The binder covers a pocket of peptide deformylase from an unclassified Corynebacterium, together with the strands and loops around its rim. The pocket has hydrophobic walls and exposed backbone groups, while the rim offers acidic side chains and an aromatic stretch near the target's C-terminus. All structures and outcomes here are computed, and none comes from an experiment.

Target sequence: MTIRPIVIYGDPVLHTPTEPVTEDISELIADMYETMDAANGVGLAANQVGVNKRVFVYNCPDDDGVMHRGCVVNPTLEVSEEQEEEEEGCLSVPGEAWPTWRAHRVTLRGYDEHGAPIELEATGFLARCFQHEVGHLDGYVYTDVLVGKFKRQAKRVLRNHTWGKTWMPGVDPDPFGWD

Starting binder: EEDDDDAEEFFRELVRELRRLWRRIRGLSKEERFRLVREFERRTIRRIRRELPGEGARELIRRFKRAVVAQFFRL

The binder has three helices and a short tail, F73 to L75, that reaches into the pocket. Each design is compared with the parent sequence, meaning the best one up to that point.

## Design 1: R38E/R66L

R38E/R66L is a far poorer predicted binder. In the parent sequence, binder R38 on helix 2 only grazes target F125, while R66 on helix 3 rests against target A97 and hydrogen-bonds to its backbone. Leucine cannot supply that bond, and glutamate brings negative charge toward an acidic target. The variant has no reliable pose, and the two effects cannot be separated.

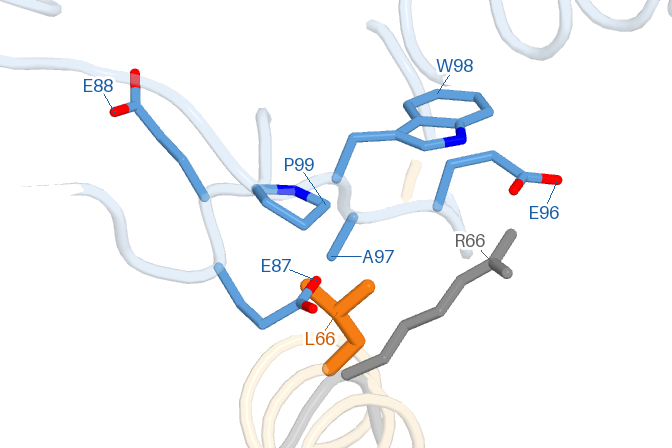
R66L, overlaid on the parent pose near target E87, E96 and A97, with the old side chain gray, the new one orange and target residues blue. Throughout, dashed lines are the polar contacts of just the one model drawn; the description keeps to bonds found in a majority of the models.

## Design 2: R74W

Computed binding falls sharply with R74W. Binder R74 hydrogen-bonds to the backbone of target A39, pairs backbones with V42, lies against L91 and F176, and forms a salt bridge with D174. Tryptophan keeps all but the salt bridge and adds packing on target A39 and N40. Elsewhere, binder R66 gains a bond to target G95, and binder W22 leaves target W178. Extra bulk apparently cannot substitute for the charge pair.

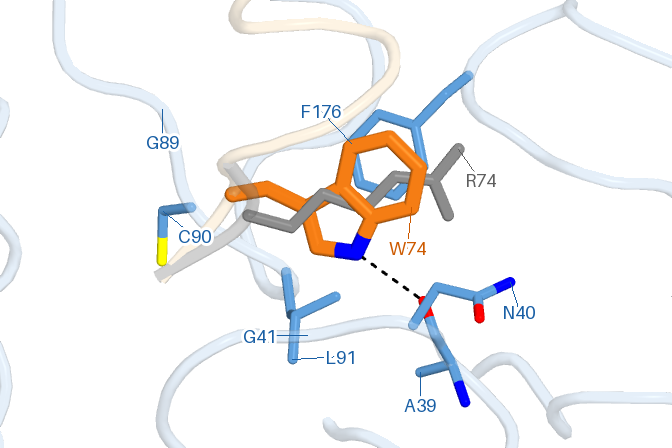
R74W beside target A39, N40, L91 and F176.

## Design 3: F34Y

F34Y is predicted to be tolerated, with no clear gain, so the parent sequence stays. On helix 2, binder F34 sits against target V42, P61 and M67. Tyrosine keeps P61 but trades the others for G65, and its hydroxyl finds no hydrogen-bond partner on the target.

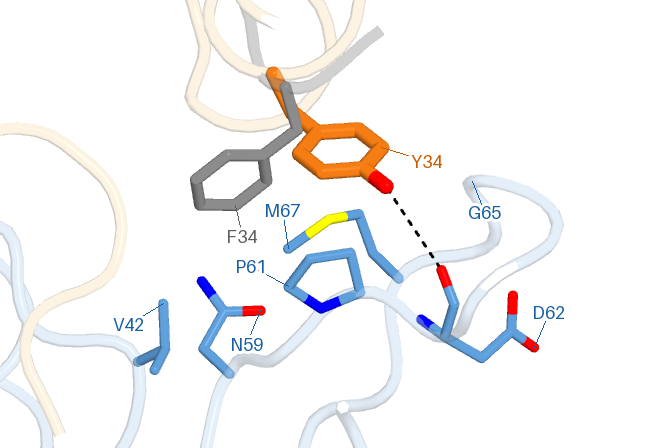
F34Y among target V42, P61, G65 and M67.

## Design 4: R74E

R74E underperforms in silico. Glutamate retains the backbone pairing with target V42 and the packing on L91 and F176, and picks up G89 and a bond to the C90 backbone. However, it loses the A39 bond and the D174 salt bridge, and binder W22 and F34 also shed contacts. As with tryptophan, the missing positive charge is a likely cause.

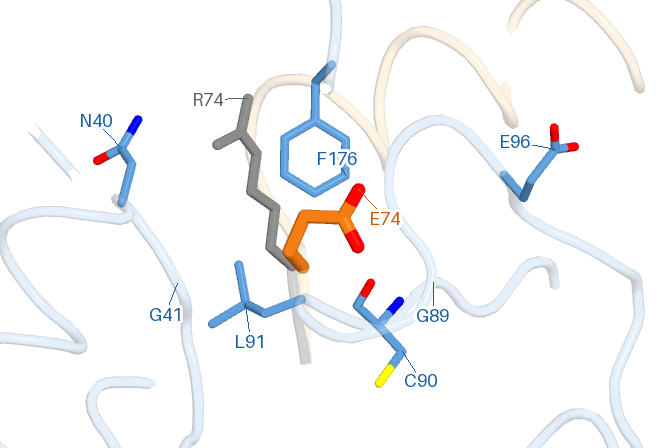
R74E near target G89, C90, L91 and F176.

## Design 5: R66T/F72L

R66T/F72L is expected to be a much weaker binder. Threonine is probably too short for the bond that binder R66 makes to target A97, and leucine removes the ring that binder F72 lays on target W178. With no dependable pose, either replacement or both could be responsible.

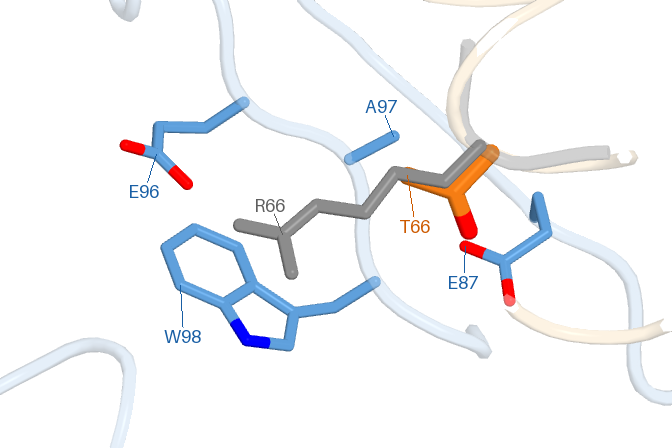
R66T, superimposed on the parent pose near target E87, E96 and A97.

## Design 6: R19E

R19E is a better predicted binder and becomes the parent sequence. Binder R19, on helix 1, packs against target W178 and hydrogen-bonds to the G177 backbone. Glutamate keeps the packing without the bond, while binder K30 gains contact with target M67. These contacts do not readily explain the gain. One possibility is that glutamate steadies the arginine-rich helix.

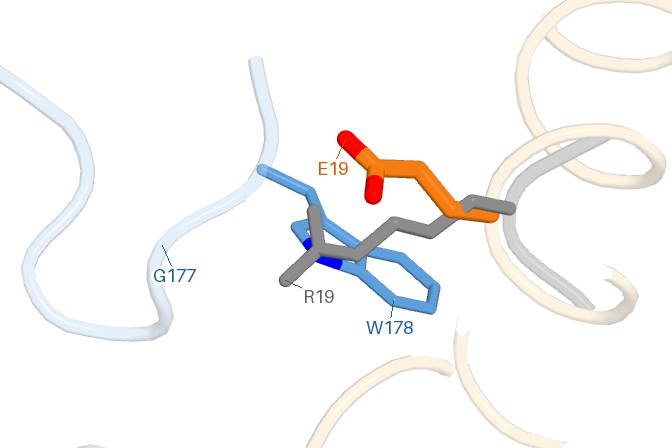
R19E next to target G177 and W178.

## Design 7: F34L

With F34L, computed binding goes up, and the replacement is carried forward. Leucine keeps target P61 and M67 while giving up V42. Binder R38 and F73 now settle against target P61, and R38 bonds to the backbone of target D62. The smaller hydrophobic side chain may let its neighbours approach more closely.

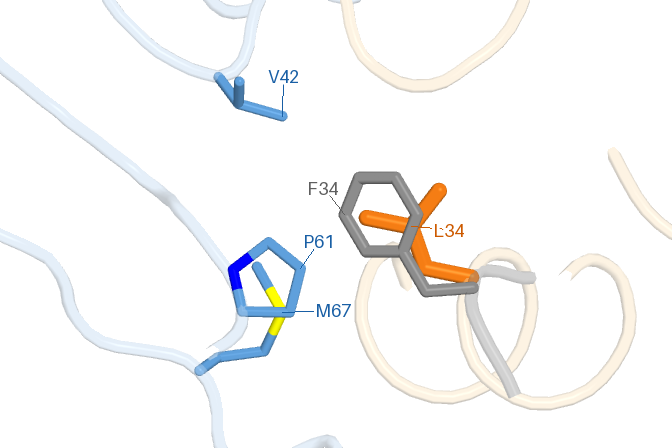
F34L with target V42, P61 and M67.

## Design 8: E19R

E19R is predicted to be severely damaging. It restores arginine where binder E19 touches target W178, and no credible pose remains. The direction agrees with design 6, but the size is unexplained, since the starting binder docks with R19. The effect may depend on having leucine at binder position 34.

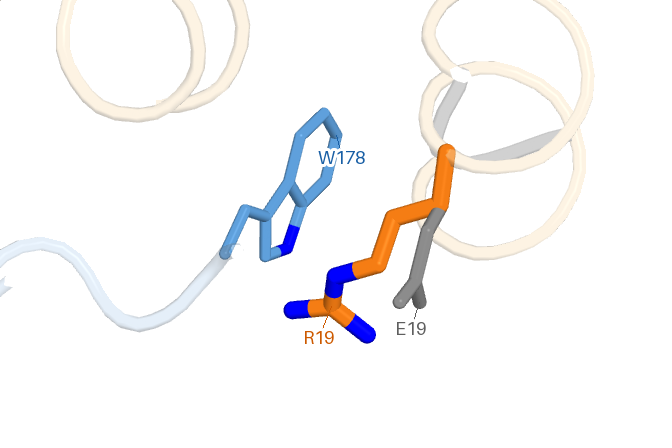
E19R, placed on the parent pose beside target W178.

## Design 9: Q71V

Q71V is expected to be a weaker binder. Binder Q71, on helix 3, lies against target W178 and, in the current parent sequence, hydrogen-bonds to the F176 backbone. Valine preserves only the packing. Binder F72 also leaves target W178, and binder R38 loses target P61 and D62. The long polar side chain probably helps hold this end of the helix in place.

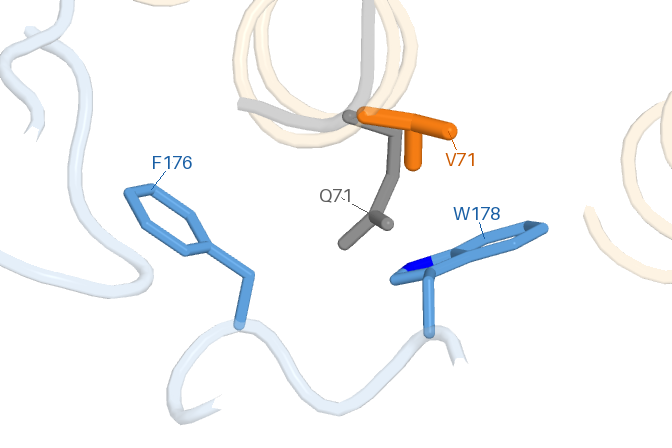
Q71V beside target F176 and W178.

## Design 10: A70H/R74I

A70H/R74I underperforms by a wide margin in silico. Binder A70 touches target G95, whereas histidine reaches F176, W178 and the backbone of A39. Isoleucine at binder position 74 packs against target G89, C90, L91 and F176 but loses all of arginine's polar contacts, including the D174 salt bridge. Binder R38 and R66 lose contacts too. The result fits the other R74 replacements, although histidine may share the blame.

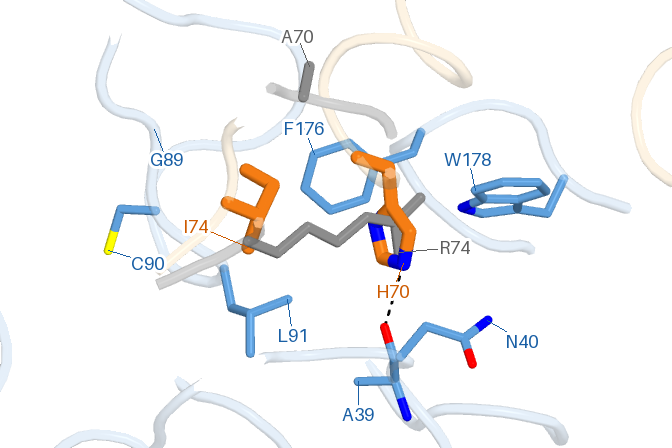
A70H and R74I among target A39, G89, C90, L91, F176 and W178.

## Design 11: E19M/K65A

Computed binding drops steeply with E19M/K65A. Methionine replaces the binder glutamate that rests on target W178, and alanine removes the salt bridge from binder K65, on helix 3, to target E86. Either lost charge could matter, and the pose is too uncertain to interpret.

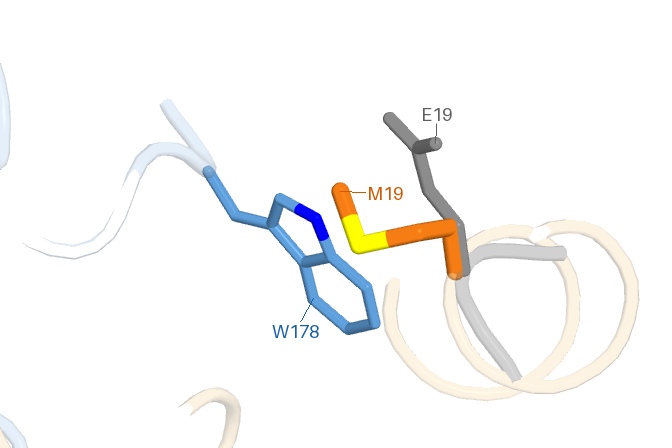
E19M, mapped onto the parent pose next to target W178.

## Design 12: K65Q/F73D

K65Q/F73D is a much poorer predicted binder. Neutral glutamine cannot form a salt bridge with target E86, and aspartate puts a charge where the binder's F73 ring lies against target P61 and F125. Both changes look chemically unfavorable, but neither is tested alone, and no trustworthy pose emerges.

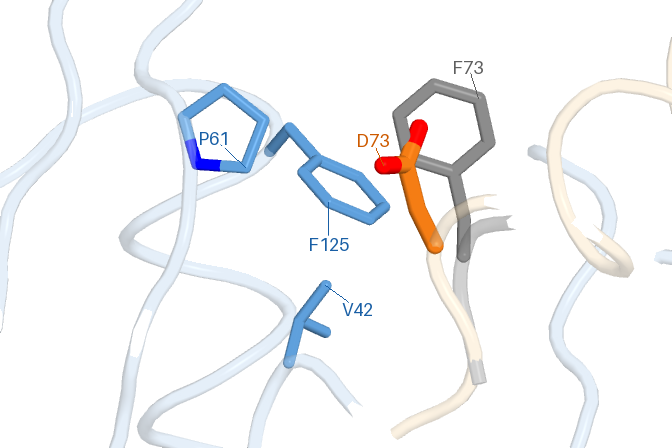
F73D near target V42, P61 and F125.

## Design 13: R62N

R62N is predicted to be highly damaging. From helix 3, binder R62 forms a salt bridge with target E87 and stretches across P99 and F150. The shorter asparagine merely brushes E87. Binder R66 takes over that salt bridge and R26 bonds to target D179, but binder K65 loses target E86 and R38 loses its contacts. Arginine's reach therefore seems important here, perhaps more than its charge alone.

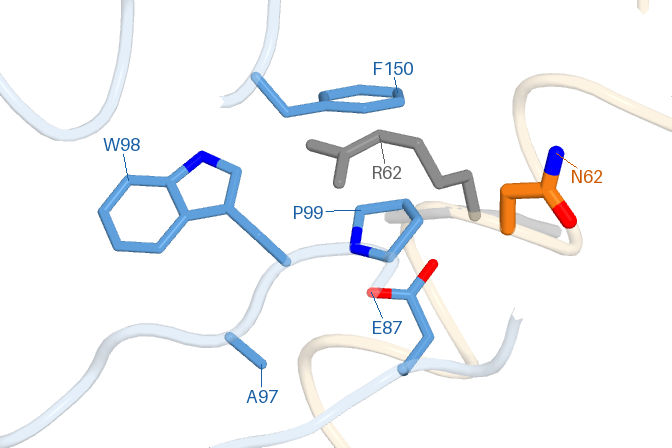
R62N near target E87, P99 and F150.

## Design 14: R66A/L75M

R66A/L75M outperforms the parent sequence in silico and replaces it. Alanine keeps contact with target A97 but gives up the salt bridge that binder R66 makes here with target E96.

In the pocket, methionine retains leucine's packing on target V42, F125, R128, C129 and H132 and its backbone pairing with G89. It exchanges E88 for G43, and its backbone gains hydrogen bonds to L91 and H132. Meanwhile, binder R38 loses target P61 and D62, and binder R62 loses the E87 salt bridge.

Methionine is chemically plausible, since this enzyme removes the formyl group from N-terminal methionine. Even so, the gain belongs to the pair, because neither replacement is tested separately.

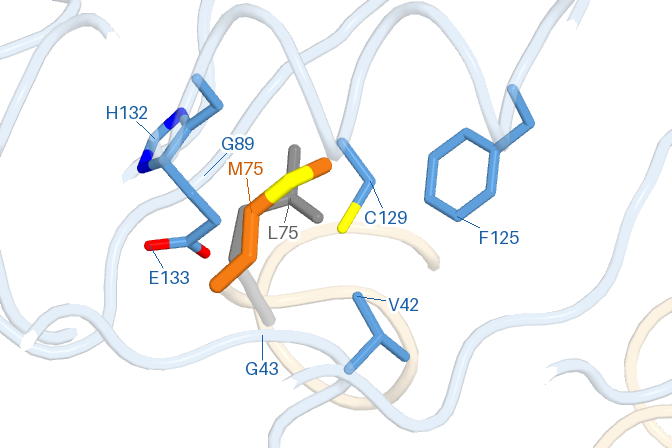
L75M among target V42, G43, G89, F125, C129 and H132.

## Design 15: R38I

R38I leaves computed binding about level and is not kept. Binder R38 only skims target F125, and isoleucine makes no lasting contact. Binder R62 regains the salt bridge with target E87, and binder A66 and M75 add packing on target E87 and E88 respectively, without evident benefit.

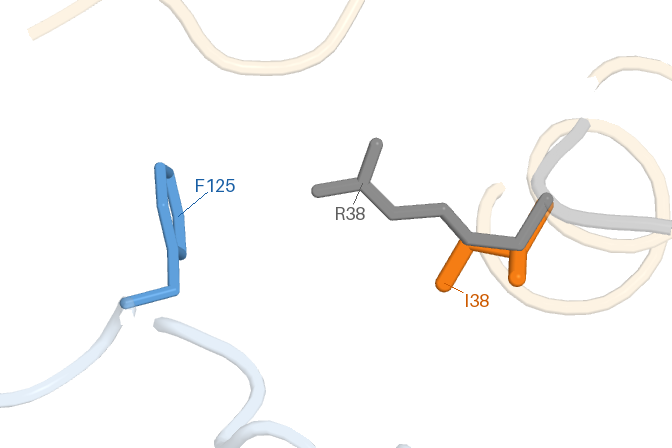
R38I near target F125.

## What the predictions favor

The best design overall is design 14, which carries R19E/F34L/R66A/L75M. It has a confidently modelled interface and is a far better predicted binder than the start.

Final binder: EEDDDDAEEFFRELVRELERLWRRIRGLSKEERLRLVREFERRTIRRIRRELPGEGARELIRRFKAAVVAQFFRM

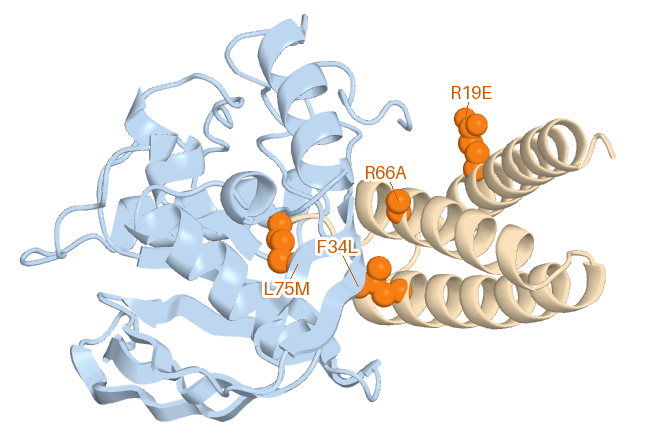
The final complex, with the target pale blue, the binder pale orange and side chains that differ from the start as orange spheres.

At the pocket, the predictions favor a tail with an arginine at 74 that reaches target D174 and a flexible hydrophobic residue at 75, with methionine succeeding alongside A66. The tail's backbone pairs with target V42, G89 and L91, and binder F73 covers target P61 and F125.

Around target W178, the favored arrangement combines binder L18, W22 and F72 with glutamate at 19 and glutamine at 71. Against target P61 and M67, leucine at binder position 34 is preferred to an aromatic ring. Along the acidic rim, the models favor a long R62 across target P99 and F150, and K65 paired with target E86, although the evidence for K65 and F73 comes only from combined replacements. Binder position 66 can be small, at least with M75, and position 38 accepts isoleucine.

The changes to avoid, by these predictions, are replacing R74, shortening R62, removing the amide of Q71 and returning arginine to position 19. Added packing does not make up for the lost polar contacts at position 74.